The target is a transthyretin/hydroxyisourate hydrolase domain-containing protein from Actinomycetes.

Target sequence: MKLSIHITDSAFGVAAADVDVLLRCHVDGGWKDLVRGRTGADGTLAVWSGAPLESGVYQLVCDLDGYYAILGTVPLHPRAIVEFRVSDPVADLHLPLVVSSHSCLSYRGVS

Starting nanobody, numbered sequentially along its chain: EVQLVESGGGLVQAGGSLRLSCVASGITISGKYMAWYRQPPGNERDWVATISIDMIYYADSVKGRFTVSRDNAKNTLYLQMNSLEPEDTATYYCWDNYNQIWGQGTLVTVSS

Predicted complex (target, then binder):
């Protein structure tokens, strides 16, 4: 199973590098943290790879305040939270995220 | 220059135990997704165990026999392998999910 994210900054037409990302899973009415990472120079992060990811509901929490602080901007969304379902523990999932200081767009990418 | 160096492999009789070590350099492993994989002779690399922030996962074939842990002060990941079976014979690899890197591996041979 590979779960990946690709963050792009539409305001500047560039990859969103050094964005902090948290993966967490919904368990027993709450959230358990699984892994933290940071996007690379190309805006990508391999969030989870190799092991199966159990069926359930998950969130990717992306720190936009931290990213835009370096650029001197206060974003409308201090973080982007993408909640998604995993139905097949071994299937790959790619989640592009397009951000600006005023918008967030997420969808399932073609891997 | 991130590096992972596995050690502790060797020849062991069925039913025996070994503890593998993976010493990391160039990264801090505390609070990170780290994993153990193994590659049996002539076969593909298989997932064994994962340690994450709040959760630990094991492959069904090793549950109850293998335990993953880490020592943050030594920046070292461990795999305690008990009740070893001949089917556990493989080269064991440490995996750093964030940097997408493998260690060089340590060979475990379990004789019947």
């Amino acid at each position: 199973m590979k779960l990946s994210i690709h963050i792009t900054d539409s305001a500047f037409g560039v990859a969103a590098a050094d964005v902090d990302v948290l993966l967490r899973c919904h368990v027993d009415g709450g959230w358990k943290d699984l892994v933290r990472g940071r996007t690379g120079a190309d805006g990508t992060l391999a969030v989870w790879s190799g092991a199966p990811l159990e069926s359930g509901v998950y969130q990717l929490v992306c720190d936009l305040d931290g990213y835009y602080a370096i650029l001197g901007t206060v974003p409308l969304h201090p973080r982007a939270i993408v909640e998604f379902r995993v139905s097949d523990p071994v299937a790959d999932l790619h989640l592009p995220l397009v951000v600006s200081s005023h918008s967030c767009l997420s969808y399932r990418g073609v891997s | 220059e991130v590096q992972l160096v596995e050690s502790g492999g060797g020849l062991v009789q069925a039913g025996g135990s070994l503890r593998l070590s993976c010493v990391a350099s160039g990264i801090t492993i505390s609070g990170k997704y780290m994993a153990w994989y193994r590659q049996p002779p002539g076969n593909e690399r298989d997932w064994v165990a994962t340690i994450s922030i709040d959760m630990i996962y094991y492959a069904d074939s090793v549950k109850g026999r293998f335990t993953v842990s880490r020592d943050n002060a030594k920046n070292t990941l461990y795999l305690q392998m008990n009740s070893l079976e001949p089917e556990d014979t493989a080269t064991y690899y440490c995996w750093d999910n964030y940097n997408q890197i493998w260690g060089q591996g340590t060979l475990v041979t379990v004789s019947s």

All structures and binding effects here are computed, and none has been tested experimentally.

## Step 1: positions 53 and 54

Q: Is the starting binder improved by p.Ile53Arg + p.Asp54Tyr?

A: It appears not; predicted binding worsens sharply. In the binder's CDR2, Ile53 rests against the target strand from Asp33 to Arg36, and positions 53 and 54 form backbone hydrogen bonds with target Leu34 and Asp33. The variant has no reliable pose, and neither substitution can be blamed alone.

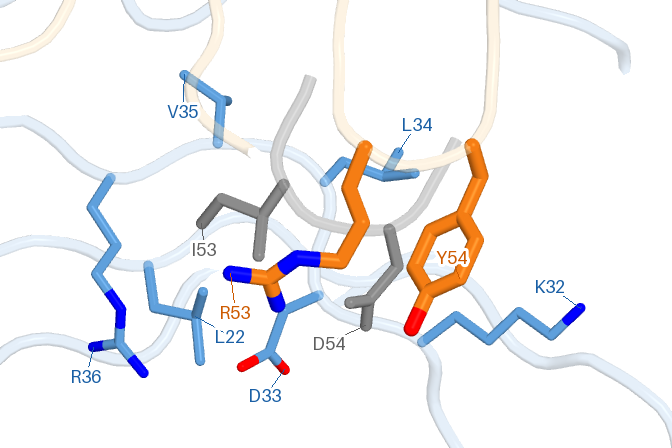
Substitutions p.Ile53Arg + p.Asp54Tyr near target Lys32 to Arg36, with old side chains gray, new ones orange and target residues blue. These views use one predicted model apiece and draw its polar contacts as dashes; the text goes by what most predictions agree on, which may be fewer bonds.

## Step 2: position 98

Q: Where does p.Tyr98Trp stand relative to the template, the best design so far?

A: Far behind it in predicted binding. CDR3 Tyr98 touches target Gly37, Arg38 and Leu45 and hydrogen-bonds to the Arg38 backbone. With tryptophan, no dependable pose emerges, perhaps because the larger ring fits poorly.

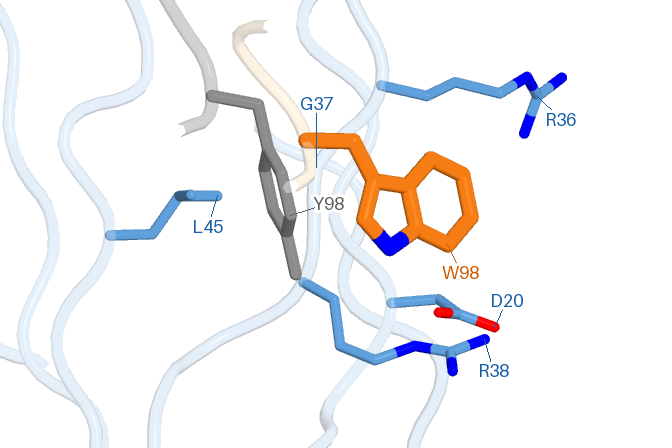
Substitution p.Tyr98Trp beside target Gly37, Arg38 and Leu45.

## Step 3: position 54

Q: With p.Asp54Glu, would the binder hold the target more firmly?

A: Yes, more firmly by prediction, and this becomes the template. Both residues contact target Lys32 and Asp33, hydrogen-bond to the Asp33 backbone and sit near its like charge. The unchanged contacts do not explain the gain, though a longer side chain might ease the repulsion.

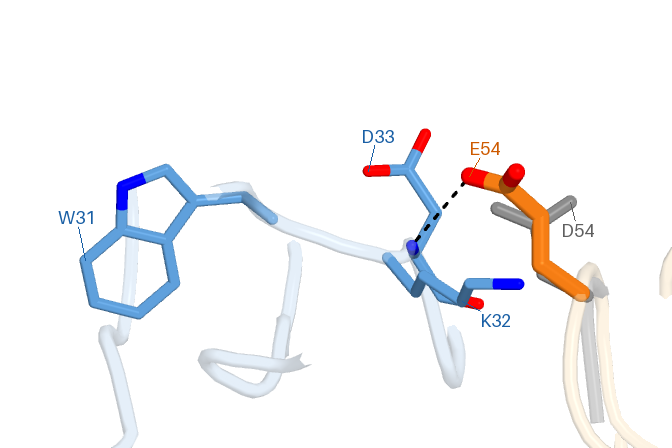
Substitution p.Asp54Glu beside target Trp31, Lys32 and Asp33.

## Step 4: position 33

Q: Does p.Tyr33Arg reduce affinity for the target?

A: Yes, predicted affinity falls steeply. CDR1 Tyr33 lies against target Val35 and Trp48 and hydrogen-bonds to the backbone of Ser49 and Ala51. The arginine variant cannot be placed with confidence; a charge probably suits this hydrophobic patch poorly.

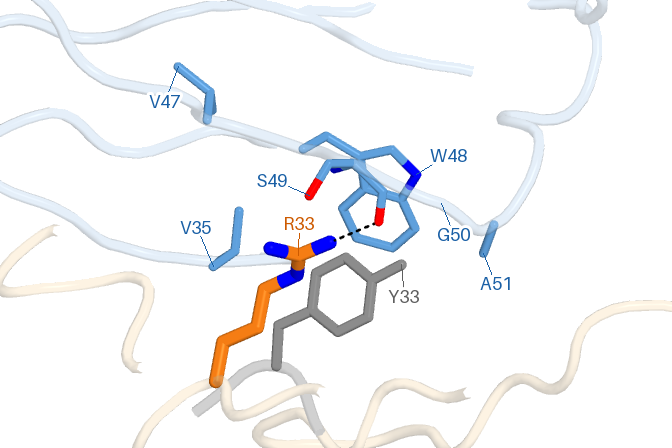
Substitution p.Tyr33Arg near target Val35, Trp48, Ser49 and Ala51.

## Step 5: positions 50 and 53

Q: Is the binder improved by p.Thr50Trp + p.Ile53Arg?

A: It appears not; modelled binding is much worse. In the template, CDR2 Thr50 touches target Trp48 and Ile53 lies along the Leu34 strand. The variant's pose is uncertain. Crowding at 50 or arginine near target Arg36 could be responsible, but neither is tested alone.

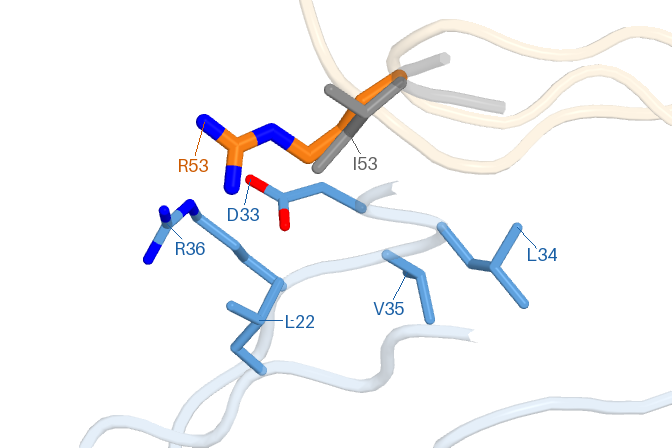
Substitution p.Ile53Arg near target Asp33 to Arg36, with the variant laid onto the template's pose.

## Step 6: position 52

Q: Where does p.Ser52Thr stand against the template?

A: Ahead in predicted binding, so it is kept. CDR2 Ser52 touches target Leu34 and hydrogen-bonds to its backbone. Threonine gives up that bond but contacts both Leu34 and Trp48, suggesting that an extra methyl group against these hydrophobic residues is worth more.

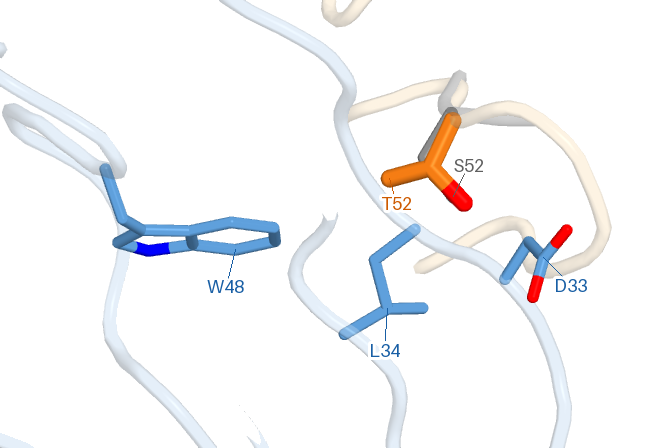
Substitution p.Ser52Thr beside target Leu34 and Trp48.

## Step 7: position 33

Q: Would p.Tyr33Trp give a firmer hold?

A: No, the predicted hold is weaker. Tryptophan keeps target Val35 and Trp48 and touches Ala51, but loses the hydrogen bond to the Ser49 backbone. Binder Tyr37, Tyr57 and Asn97 also lose contacts with target Gly50, Trp48 and Val47, respectively, so the bulky ring may push the surfaces apart.

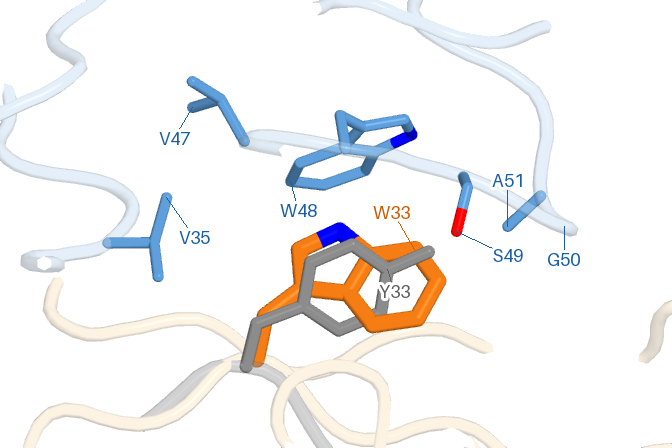
Substitution p.Tyr33Trp near target Val35, Trp48, Ser49 and Ala51.

## Step 8: positions 54 and 98

Q: Does p.Glu54Asp + p.Tyr98Phe reduce affinity?

A: Yes, computed affinity drops greatly. Aspartate keeps the same contacts but undoes the favorable substitution of step 3. Phe98 loses tyrosine's contacts with target Gly37 and Leu45, and binder Gln100 loses its hydrogen bond to target Ser49. Both substitutions may contribute.

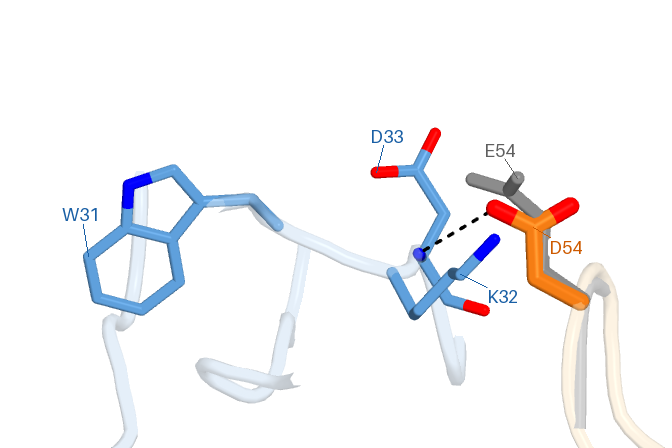
Substitution p.Glu54Asp beside target Trp31, Lys32 and Asp33.

## Step 9: positions 33 and 98

Q: Is the binder improved by p.Tyr33Leu + p.Tyr98Glu?

A: It appears so in the models, and both are carried forward. Leu33 retains target Val35 and Trp48 without tyrosine's hydrogen bond to Ser49, while framework Tyr37 gains one to the target Gly50 backbone. Glu98 leaves target Gly37 and Leu45 and makes no lasting contact. The smaller leucine may let the binder settle closer, but the credit belongs to the pair.

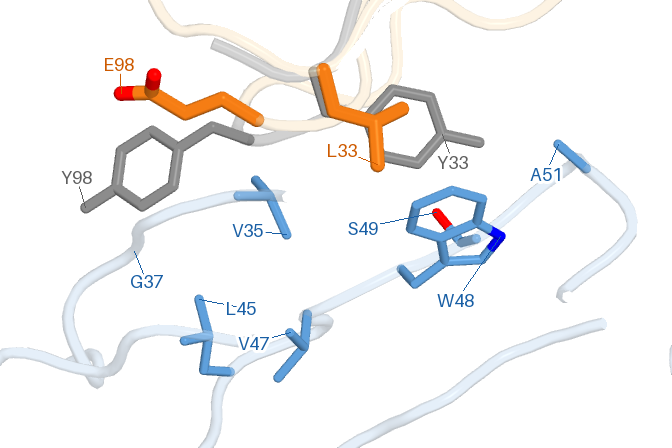
Substitutions p.Tyr33Leu + p.Tyr98Glu near target Val35, Gly37, Leu45 and Trp48.

## Step 10: position 57

Q: Where does p.Tyr57His stand against the template?

A: Behind it in predicted binding. CDR2 Tyr57 leans on target Trp48 and Glu54, whereas histidine holds no stable contact, although binder Met55 now reaches target Val27. The smaller, more polar ring probably covers this surface less well.

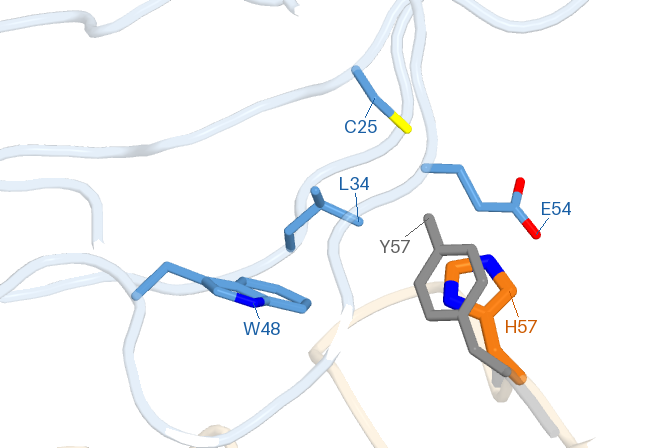
Substitution p.Tyr57His near target Leu34, Trp48 and Glu54.

## Step 11: positions 33 and 53

Q: Would the binder hold more firmly with p.Leu33Ile + p.Ile53Val?

A: No, far less firmly by prediction. In the template, Leu33 contacts target Val35 and Trp48, and Ile53 contacts target Asp33 to Val35. The variant yields no trustworthy pose despite staying hydrophobic, so branching or length may matter at either position.

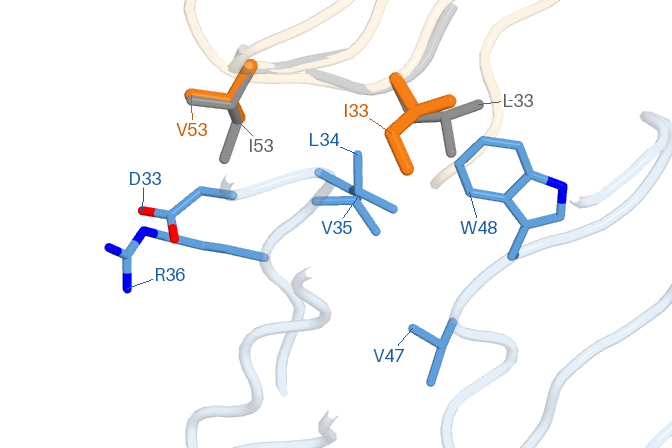
Substitutions p.Leu33Ile + p.Ile53Val near target Leu34, Val35 and Trp48, with the variant laid onto the template's pose.

## Step 12: positions 57 and 97

Q: Does p.Tyr57Phe + p.Asn97His reduce affinity?

A: No, predicted affinity increases, and both enter the template. Phe57 keeps target Trp48 and Glu54 and adds Leu34. In CDR3, His97 preserves the hydrogen bond to target Ser49, trades asparagine's bonds to the Val47 and Ser49 backbone for one to the Ala46 backbone, and nestles against Trp48 and Ser49. Binder Met55 gains target Val27, while Tyr37 loses a hydrogen bond to target Ala51. Fuller coverage around Trp48 plausibly explains the joint gain.

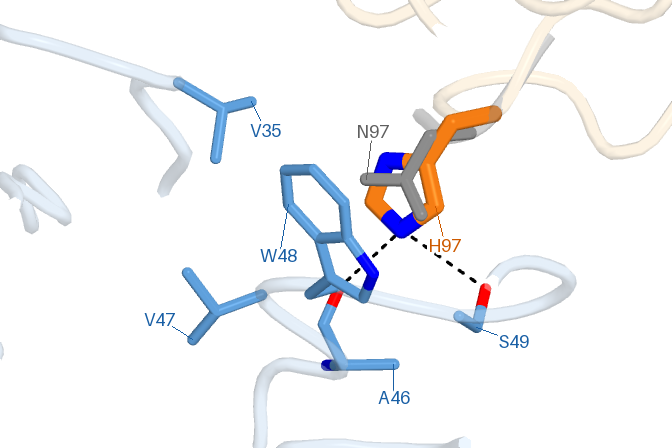
Substitution p.Asn97His beside target Ala46 to Ser49.

## Step 13: positions 53 and 54

Q: Is the binder improved by p.Ile53Tyr + p.Glu54Gln?

A: It appears not; predicted binding is far poorer. Tyr53 keeps the backbone hydrogen bond but no longer packs against target Leu34 and Val35, and binder His97 loses its bond to target Ala46. Gln54 keeps its contacts and removes the like charge beside target Asp33, yet any benefit is evidently outweighed.

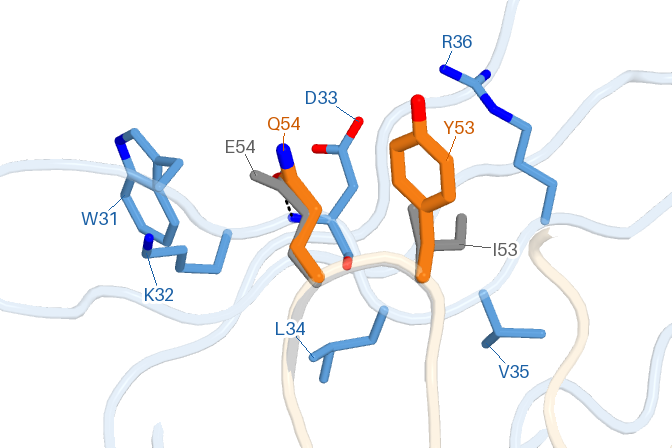
Substitutions p.Ile53Tyr + p.Glu54Gln beside target Lys32 to Val35.

## Step 14: positions 53 and 57

Q: Where does p.Ile53Phe + p.Phe57Tyr stand against the template?

A: Far behind in modelled binding. Phe53 also gives up packing against target Leu34 and Val35, Tyr57 loses target Trp48, and the bond from His97 to target Ala46 disappears. A flat ring seems to fit position 53 poorly, though neither aromatic is tested alone.

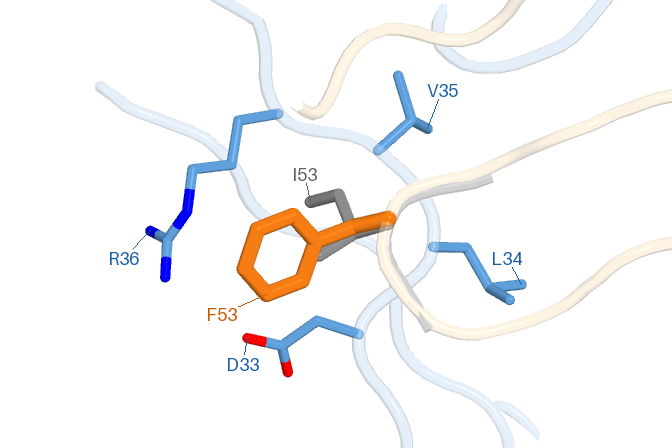
Substitution p.Ile53Phe beside target Asp33 to Arg36.

## Step 15: position 33

Q: Would p.Leu33Asn give a firmer hold?

A: No, the predicted hold is much weaker. Asparagine retains target Val35 but loses Trp48. Binder Trp95 also parts from target Ser49 and Gly50, and His97 loses its bond to target Ala46. Since the residues are similar in size, leucine's nonpolar character probably matters.

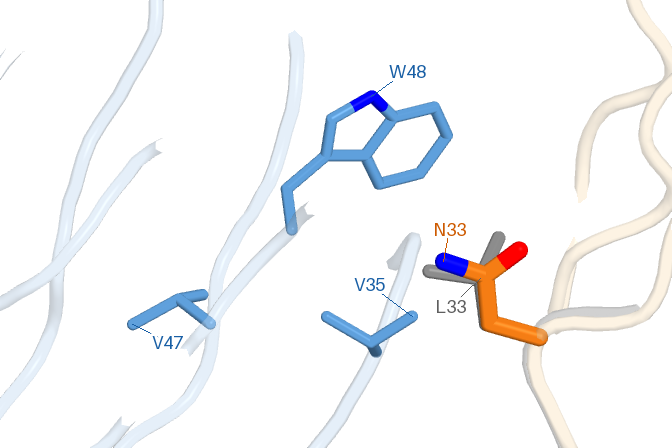
Substitution p.Leu33Asn near target Val35, Val47 and Trp48.

## Step 16: positions 53 and 97

Q: Does p.Ile53Val + p.His97Asn reduce affinity?

A: Yes, predicted affinity falls sharply. The shorter Val53 no longer reaches target Val35. Asn97 regains its earlier hydrogen bonds but loses histidine's packing and its bond to target Ala46. Binder Tyr37 recovers its bond to target Ala51, while Trp95 loses target Gly50. The added hydrogen bonds apparently cannot offset the lost packing.

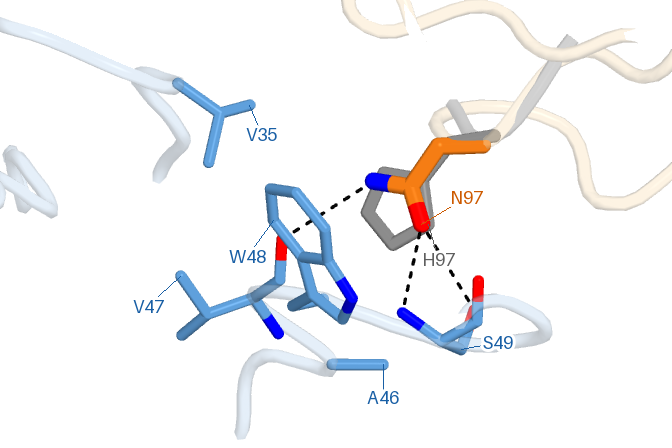
Substitution p.His97Asn beside target Ala46 to Ser49.

## Step 17: position 57

Q: Is the binder improved by p.Phe57Val?

A: It appears not; computed binding worsens. Valine touches only target Glu54, losing Leu34 and Trp48, and binder His97 loses its bond to target Ala46. Together with step 10, this suggests that the position needs a large, mostly nonpolar ring.

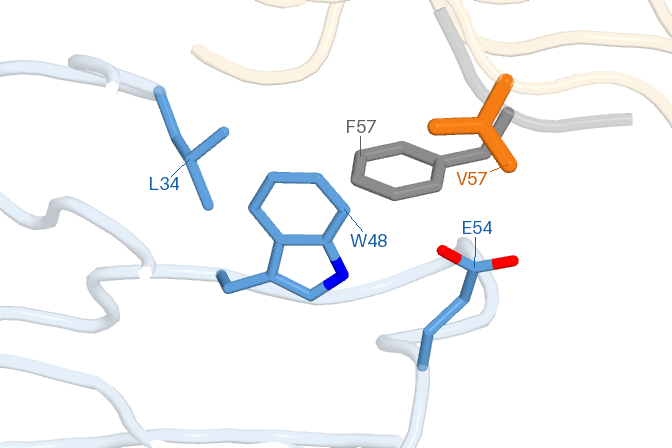
Substitution p.Phe57Val near target Leu34, Trp48 and Glu54.

## What this target wants

The best design is the template from step 12, carrying p.Tyr33Leu + p.Ser52Thr + p.Asp54Glu + p.Tyr57Phe + p.Asn97His + p.Tyr98Glu. It has a confidently modelled interface and is predicted to bind far better than the start.

Final sequence: EVQLVESGGGLVQAGGSLRLSCVASGITISGKLMAWYRQPPGNERDWVATITIEMIFYADSVKGRFTVSRDNAKNTLYLQMNSLEPEDTATYYCWDHENQIWGQGTLVTVSS

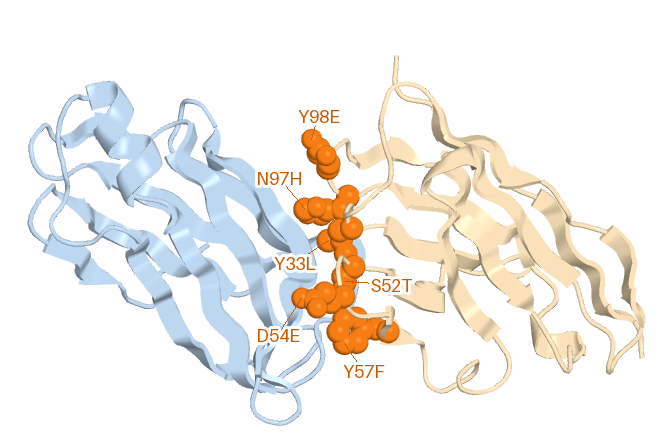
The final complex, with the target pale blue, the binder pale orange and side chains that differ from the start as orange spheres.

The predictions favor close coverage of the target's hydrophobic Leu34, Val35 and Trp48. The binder supplies this through leucine at 33, small threonines at 50 and 52, isoleucine at 53, phenylalanine at 57 and histidine at 97, which also makes hydrogen bonds. Backbone bonds from positions 53 and 54 anchor CDR2 to the target strand, with glutamate preferred over aspartate at 54. Binder Met55, Tyr37, Trp47, Trp95 and Gln100 add contacts but are never varied, and position 98 need not touch the target.

The predictions disfavor arginine, asparagine or tryptophan at 33, histidine or valine at 57, and tryptophan at 98. They also argue against replacing Ile53: every variant that does so fares far worse, although each carries a second substitution.